# A nanobody against a Bacteroidota nucleotidyl transferase domain

Our target is a Bacteroidota protein containing a polymerase nucleotidyl transferase domain.

Here is its sequence, which may cover just one domain: MESLISNHLPEIKNLFKKYDVKEAYLFGSAARNDLKEDSDIDFLINFSNKSDFESYGNNYFDLLYALQDLLKRNVDLLAEETLSNPYLIESINQSKIQLI

The site is largely helical. From Phe53 to Gln68, the target mixes aromatic residues, including Tyr56, Tyr60, Phe61 and Tyr65, with polar ones such as Glu54, Asn58 and Asp62. Alongside lie a strand from Val75 to Ala79, the helical residues Thr82 and Leu88, and a loop carrying Asp38 and Asp40.

We start from this nanobody: QLQLQESGPGLVKPSETLSLTCTVSGGSINNYLVAWGWIRQPPGKGLEWIGHIRAGERTYYNPSLENRVTISVDTSKNQFSLKLSSVTAADTAVYYCARREAGTRLGSRLGFDYRGQGTLVTVSS

Predicted complex (target, then binder):
Amino acid sequence: MESLISNHLPEIKNLFKKYDVKEAYLFGSAARNDLKEDSDIDFLINFSNKSDFESYGNNYFDLLYALQDLLKRNVDLLAEETLSNPYLIESINQSKIQLI
Amino acid sequence: QLQLQESGPGLVKPSETLSLTCTVSGGSINNYLVAWGWIRQPPGKGLEWIGHIRAGERTYYNPSLENRVTISVDTSKNQFSLKLSSVTAADTAVYYCARREAGTRLGSRLGFDYRGQGTLVTVSS
């Protein structure tokens, strides 16, 4: 896990709680300690409640922008229920680190 | 099938307002899981994100432009629009409207999963 993430981990966890995230994982280059200057930070998340589309949409985009503001980098924020590509799923599973 | 089409004047005078419309077909613009946005590419330069609008008229703008930018939606016409005030020659670019769906992986496409063909807007006297 890259030091950028571990140094901000309390704040990242607070953002996940604020925006109703049940489970969250770091994956990709930041999880593998292979982060480059222009790399995105990759999170996989599950929201606690997906039945209210207005709240879900608000939580998703507000969380996305808050993470980008905190980390000063582009964030790729992926909801687990949208996964369908088996090669992407396998790649995520090989590197993912549970954060909450 | 989803389609996004930019329309508006290709020539705008300095100090005036650039105004563009994006017509969305093949899906409803009133969708809380989607953000509708504008990006631009000045000649010989990279893509620059301008801003988003979401259902409920929630907006998020690029801080470098936010004092000049208004993005709005017309759900009855299934359209969203860009107004950029007080333009200069630096605002000459190809302008694209674009879509972002919540929860999907998009890579480094400025956070958009689909965009229109683009329209050139030239700022000139």
């Amino acid at each position: 896990m890259e030091s950028l993430i571990s140094n901000h981990l309390p704040e990242i966890k607070n953002l996940f709680k604020k925006y109703d995230v049940k489970e969250a994982y770091l994956f990709g280059s930041a999880a593998r300690n292979d982060l480059k200057e222009d790399s995105d930070i990759d999170f996989l998340i599950n929201f606690s409640n997906k039945s209210d589309f207005e709240s879900y949409g608000n939580n998703y985009f507000d969380l996305l922008y808050a993470l980008q503001d905190l980390l000063k980098r582009n964030v790729d924020l992926l909801a687990e229920e949208t996964l369908s590509n088996p090669y992407l799923i396998e790649s995520i599973n090989q590197s993912k680190i549970q954060l909450i | 099938q989803l389609q996004l089409q930019e329309s508006g004047p290709g020539l705008v005078k300095p100090s005036e307002t650039l105004s563009l419309t994006c017509t969305v077909s093949g899906g409803s613009i009133n969708n809380y899981l989607v953000a509708w946005g504008w990006i631009r590419q000045p000649p010989g330069k990279g893509l620059e994100w301008i801003g988003h609008i979401r259902a409920g008229e929630r907006t998020y703008y690029n801080p470098s432009l936010e004092n000049r930018v208004t993005i709005s939606v017309d759900t009855s016409k299934n359209q969203f629009s860009l107004k950029l005030s007080s333009v200069t020659a630096a605002d000459t670019a190809v302008y694209y409207c674009a879509r972002r769906e919540a929860g999907t992986r998009l890579g480094s496409r400025l956070g958009f999963d689909y965009r229109g063909q683009g329209t050139l807007v030239t700022v000139s006297s």

Numbering runs sequentially along each chain, without an antibody scheme. Plausible as they are, all structures and binding effects here are computed, not measured. Each mutant is made from, and compared with, the best design so far, which we call the parent.

## 1. Tyr60His

Tyr60His changes a CDR2 residue that rests against target Tyr65. The modelled interaction is about the same, and we keep the parent. Histidine also leans on Tyr65, so either ring seems able to supply this contact.

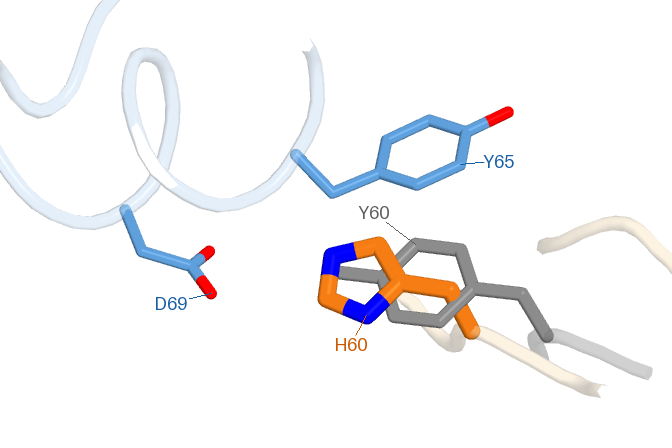
Tyr60His, with the old side chain gray, the new one orange, and target Tyr65 and Asp69 blue. The close-ups each come from a single predicted structure, whose polar contacts are dashed; only those that persist from model to model count as bonds in the text.

## 2. Arg58Lys + Gly103Val

Binder Arg58, in CDR2, touches target Asn58. Gly103, in CDR3, hydrogen-bonds through its backbone to target Tyr60, Thr82 and the backbone of Ala79. With lysine and valine in their places, the mutant scores far below the parent. It has no reliable bound structure. Valine may crowd a close backbone approach, though this pair cannot separate the two effects.

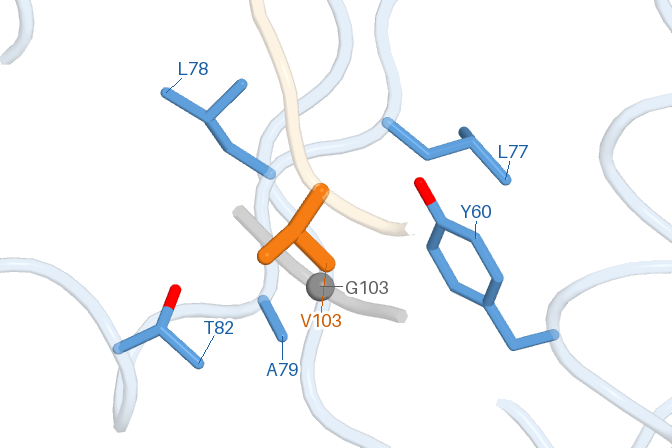
Gly103Val among target Tyr60, Leu77, Leu78, Ala79 and Thr82.

## 3. Arg58Thr + Ser108Arg

Here threonine replaces the arginine lying against target Asn58, and arginine replaces a CDR3 serine that grazes target Asp40. The combination is expected to hurt. Its placement on the target is uncertain, so contacts cannot tell us why.

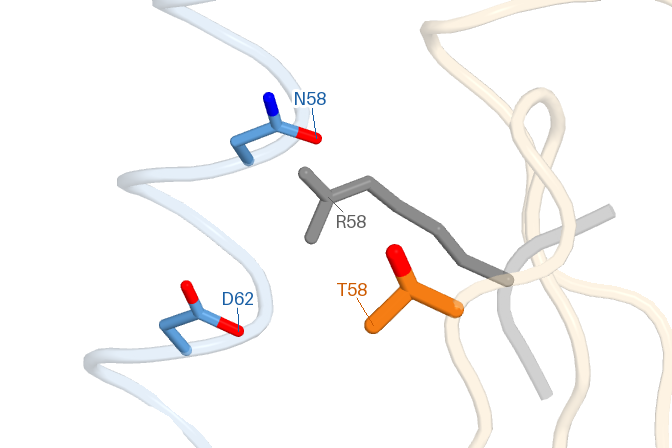
Arg58Thr beside target Asn58 and Asp62.

## 4. Leu33Val + Ala35Ile

Both substitutions fall in CDR1, where Leu33 meets target Phe53 and Tyr56, and Ala35 meets target Phe61. The modelled interaction gets much weaker, and no dependable binding geometry emerges. Both new residues are hydrophobic, so shape is the likelier problem: valine shortens one side chain while isoleucine enlarges the other.

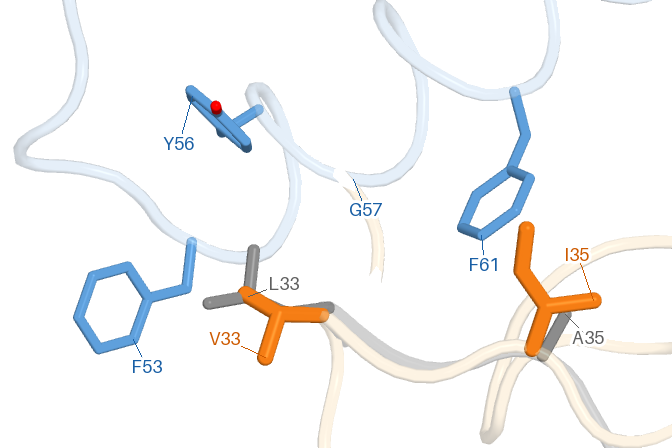
Leu33Val + Ala35Ile laid onto the parent's pose, with target Phe53, Tyr56, Gly57 and Phe61.

## 5. Tyr32Phe + Tyr60His

Now we remove the hydroxyl from CDR1 Tyr32, which contacts target Glu54, and again put histidine opposite target Tyr65. The mutant scores about level with the parent, which stays. Both contacts persist, suggesting that the hydroxyl at binder position 32 contributes little.

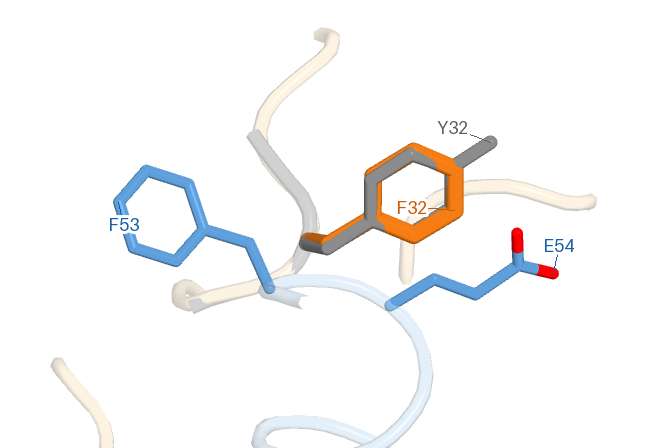
Tyr32Phe beside target Phe53 and Glu54.

## 6. Gly103Tyr

This single substitution adds a ring where the binder's backbone bonds to target Tyr60, Ala79 and Thr82. The mutant is expected to be a far weaker binder, and it cannot be placed with confidence. Probably there is no room for the ring, or the loop needs a backbone conformation that glycine adopts most easily.

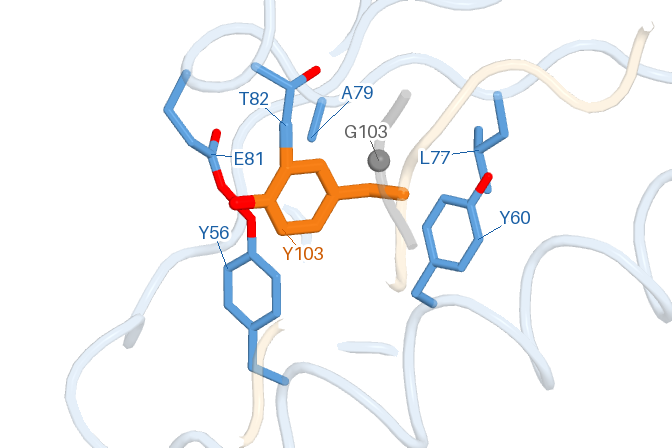
Gly103Tyr amid target residues including Tyr56, Tyr60, Ala79 and Thr82.

## 7. Gly103Leu + Arg105Trp

Leucine replaces that same backbone-bonded glycine. Tryptophan replaces CDR3 Arg105, which forms salt bridges with target Asp42 and Asp76 and lies against Leu78 and Leu88. The pair scores below the parent. Without a trustworthy complex, we can only suspect crowding at 103, lost charge pairing at 105, or both.

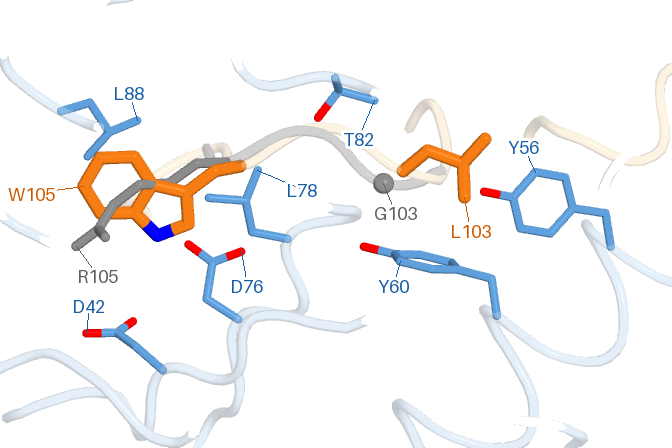
Gly103Leu + Arg105Trp amid target residues including Asp42, Tyr60, Asp76 and Thr82.

## 8. Tyr32Glu + Leu33Gly

Back in CDR1, an acid replaces the ring touching target Glu54, and glycine replaces the leucine touching target Phe53 and Tyr56. This is expected to hurt badly. The bound arrangement is unresolved, but repulsion from Glu54 and lost hydrophobic packing are both reasonable guesses.

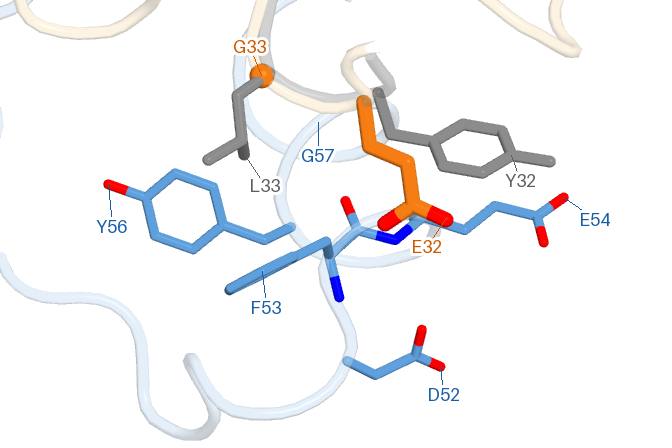
Tyr32Glu + Leu33Gly laid onto the parent's pose, near target Phe53, Glu54 and Tyr56.

## 9. Arg54Leu + Tyr60His

CDR2 Arg54 hydrogen-bonds to target Asn58, lies against Phe61 and pairs with Asp62. We make it leucine, while the binder tyrosine touching target Tyr65 becomes histidine. The modelled interaction gets stronger, and this mutant becomes the parent.

Leu54 covers target Gly57, Asn58 and Phe61. His60 contacts target Phe61 and Tyr65 and hydrogen-bonds to Asp62. Nearby, binder His52 loses its hydrogen bond to target Tyr65 but gains contact with Phe61. Tyr60His alone was neutral, which points to leucine suiting this aromatic surface, perhaps in cooperation with the histidine.

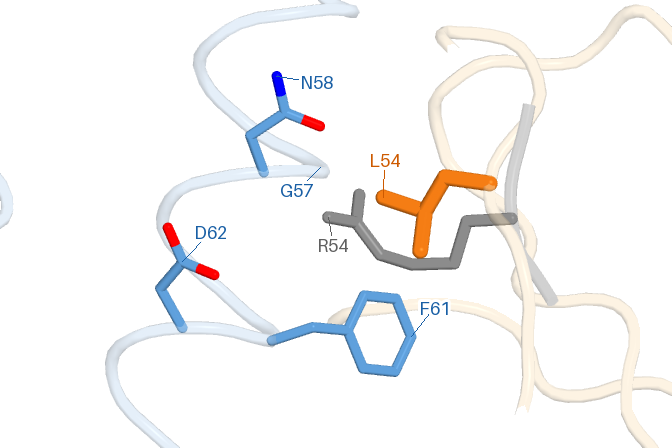
Arg54Leu with target Gly57, Asn58, Phe61 and Asp62.

## 10. His60Tyr + Arg105Phe

We restore tyrosine where His60 meets target Phe61, Asp62 and Tyr65. Phenylalanine replaces Arg105, which now pairs with target Asp76 and touches Leu78 and Leu88. We expect a weaker binder from this pair.

Tyrosine keeps histidine's contacts. Phe105 lies against target Phe27, Asp76, Leu78 and Leu88 but forms no salt bridge. Nonpolar packing may be a poor exchange for arginine's polar interactions.

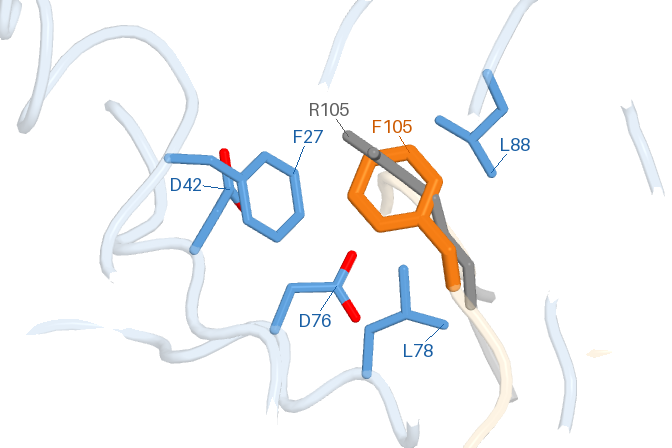
Arg105Phe with target Phe27, Asp42, Asp76, Leu78 and Leu88.

## 11. His60Tyr + Ala102Phe

The same return to tyrosine now accompanies phenylalanine at CDR3 Ala102, which sits against target Tyr60 and Phe61. The mutant scores below the parent.

Phe102 additionally reaches target Tyr56, and some hydrogen bonds return elsewhere. However, binder Arg100 loses its bond to target Tyr60, and binder Thr104 leaves target Thr82. The larger ring may shift CDR3, though its effect is not isolated.

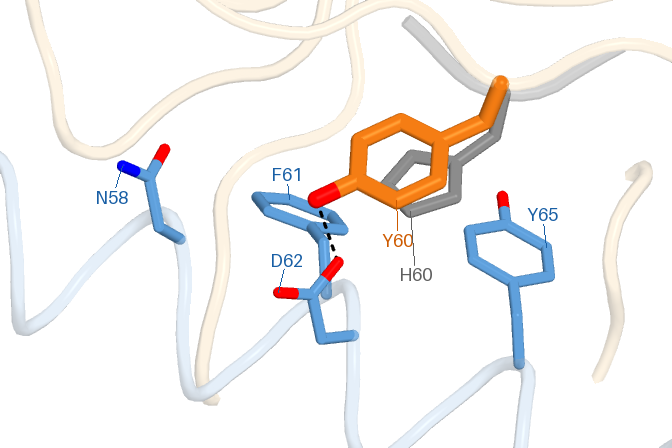
His60Tyr with target Asn58, Phe61, Asp62 and Tyr65.

## 12. Leu54Phe + Arg109Asn

Phenylalanine replaces the leucine covering target Gly57, Asn58 and Phe61, and asparagine replaces a CDR3 arginine that just brushes target Asn74. The modelled interaction gets far weaker.

Phe54 loses the Gly57 contact, Asn109 finds no steady partner, and binder Glu57 ends up near the like-charged target Glu54. An oversized ring may displace CDR2, and removing a positive charge near an acidic loop could also matter.

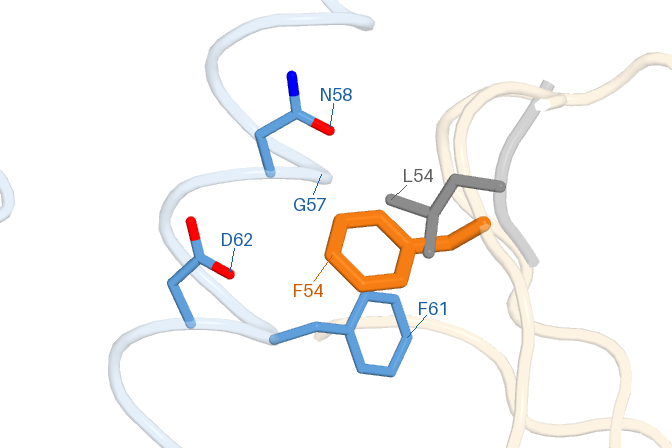
Leu54Phe with target Gly57, Asn58, Phe61 and Asp62.

## 13. Gly56Ser + Arg109Lys

These substitutions involve marginal contacts: CDR2 Gly56 skims target Glu54, and binder Arg109 skims target Asn74. Together they are expected to help greatly, and both carry forward.

Ser56 rests against target Glu54 and hydrogen-bonds to Asn58, which binder Leu54 no longer touches. Lys109 bonds to the backbone of target Asp38. New polar anchors at the interface's edges probably explain the gain, but we cannot divide the credit.

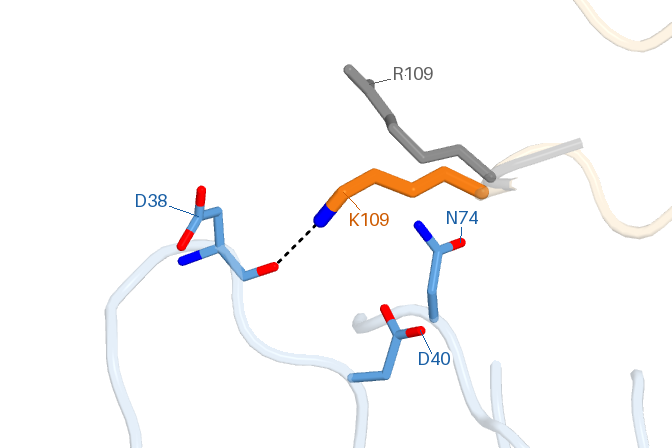
Arg109Lys with target Asp38, Asp40 and Asn74.

## 14. Ser56Asn + Leu106Arg

Asparagine replaces the serine engaging target Glu54 and Asn58, while arginine replaces CDR3 Leu106, which hardly reaches target Asp76. This mutant scores far below the parent.

Asn56 hydrogen-bonds to both of serine's partners. Arg106 pairs with target Asp40, touches Asn74 and bonds through its backbone to Asp76. Binder Leu54 does lose target Gly57, but these mostly attractive contacts do not explain so large a drop.

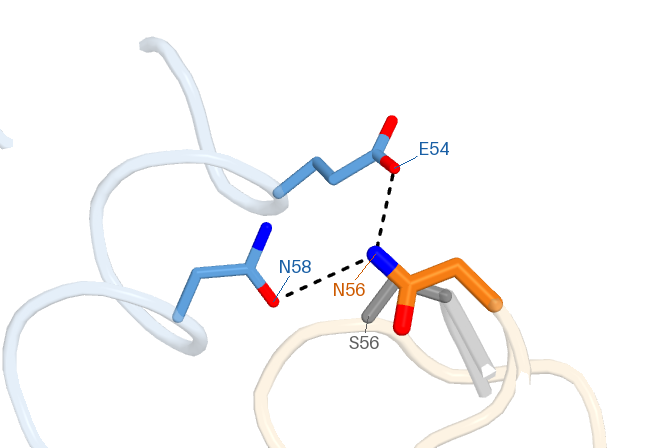
Ser56Asn beside target Glu54 and Asn58.

## 15. Arg100Glu

We reverse the charge of CDR3 Arg100, which hydrogen-bonds to target Tyr60 and lies against Phe61. The mutant is expected to be a stronger binder and becomes the parent.

Glu100 keeps only the Phe61 contact. Binder Arg105 gives up its salt bridge to target Asp76 and its contact with Leu88, instead bonding to target Tyr65 and, through its backbone, to target Tyr60. Binder Ala102 gains target Tyr56. The benefit therefore seems indirect, arising as CDR3 settles differently.

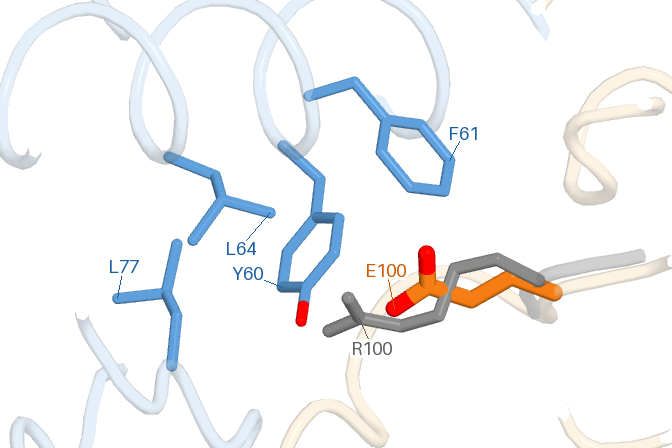
Arg100Glu with target Tyr60, Phe61, Leu64 and Leu77.

## 16. Arg58Lys + Glu101Asp

Both substitutions conserve charge. Binder Arg58 now touches target Asn58 and pairs with Asp62, while CDR3 Glu101 only grazes target Phe61. The modelled interaction hardly changes, and the parent stays. Lysine preserves the salt bridge and aspartate remains peripheral, which likely explains the tolerance.

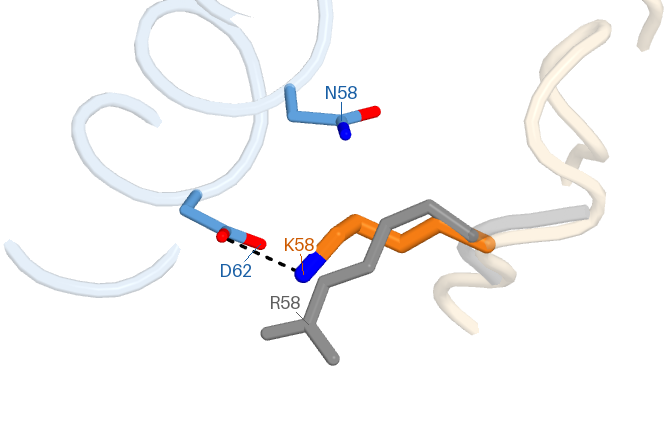
Arg58Lys beside target Asn58 and Asp62.

## What this target wants

The best design is mutant 15, carrying Arg54Leu + Gly56Ser + Tyr60His + Arg100Glu + Arg109Lys. It scores far above the start, and its interface is predicted with confidence.

Its sequence is: QLQLQESGPGLVKPSETLSLTCTVSGGSINNYLVAWGWIRQPPGKGLEWIGHILASERTHYNPSLENRVTISVDTSKNQFSLKLSSVTAADTAVYYCAREEAGTRLGSKLGFDYRGQGTLVTVSS

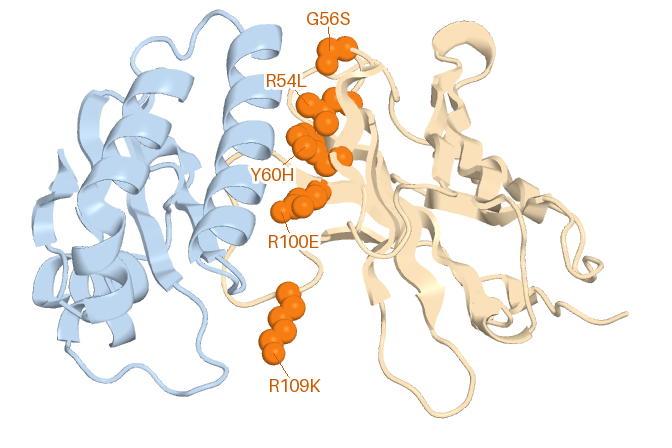
The final complex, with the target pale blue, the binder pale orange, and side chains that differ from the start as orange spheres.

The predictions favor closely fitted side chains over the target's aromatic helix. Binder Leu33 covers target Phe53 and Tyr56, while binder Ala35, His52, Leu54, Glu100 and Ala102 gather around target Phe61. Position 32 accepts tyrosine or phenylalanine, and position 100 prefers glutamate to arginine.

Around that core, they favor polar partners: Ser56 for target Asn58, His60 and a positive residue at 58 for target Asp62, and Lys109 for the backbone of target Asp38. CDR3 holds the target's strand through backbone hydrogen bonds, and fares best with glycine at 103 and arginine at 105.

They argue against bulk at binder position 103. Less certainly, since the substitutions came in pairs, they disfavor large rings at 54, 102 and 105, shortening Leu33, enlarging Ala35, and an acid at 32. Extra contacts alone, as with Ser56Asn + Leu106Arg, do not ensure stronger predicted binding.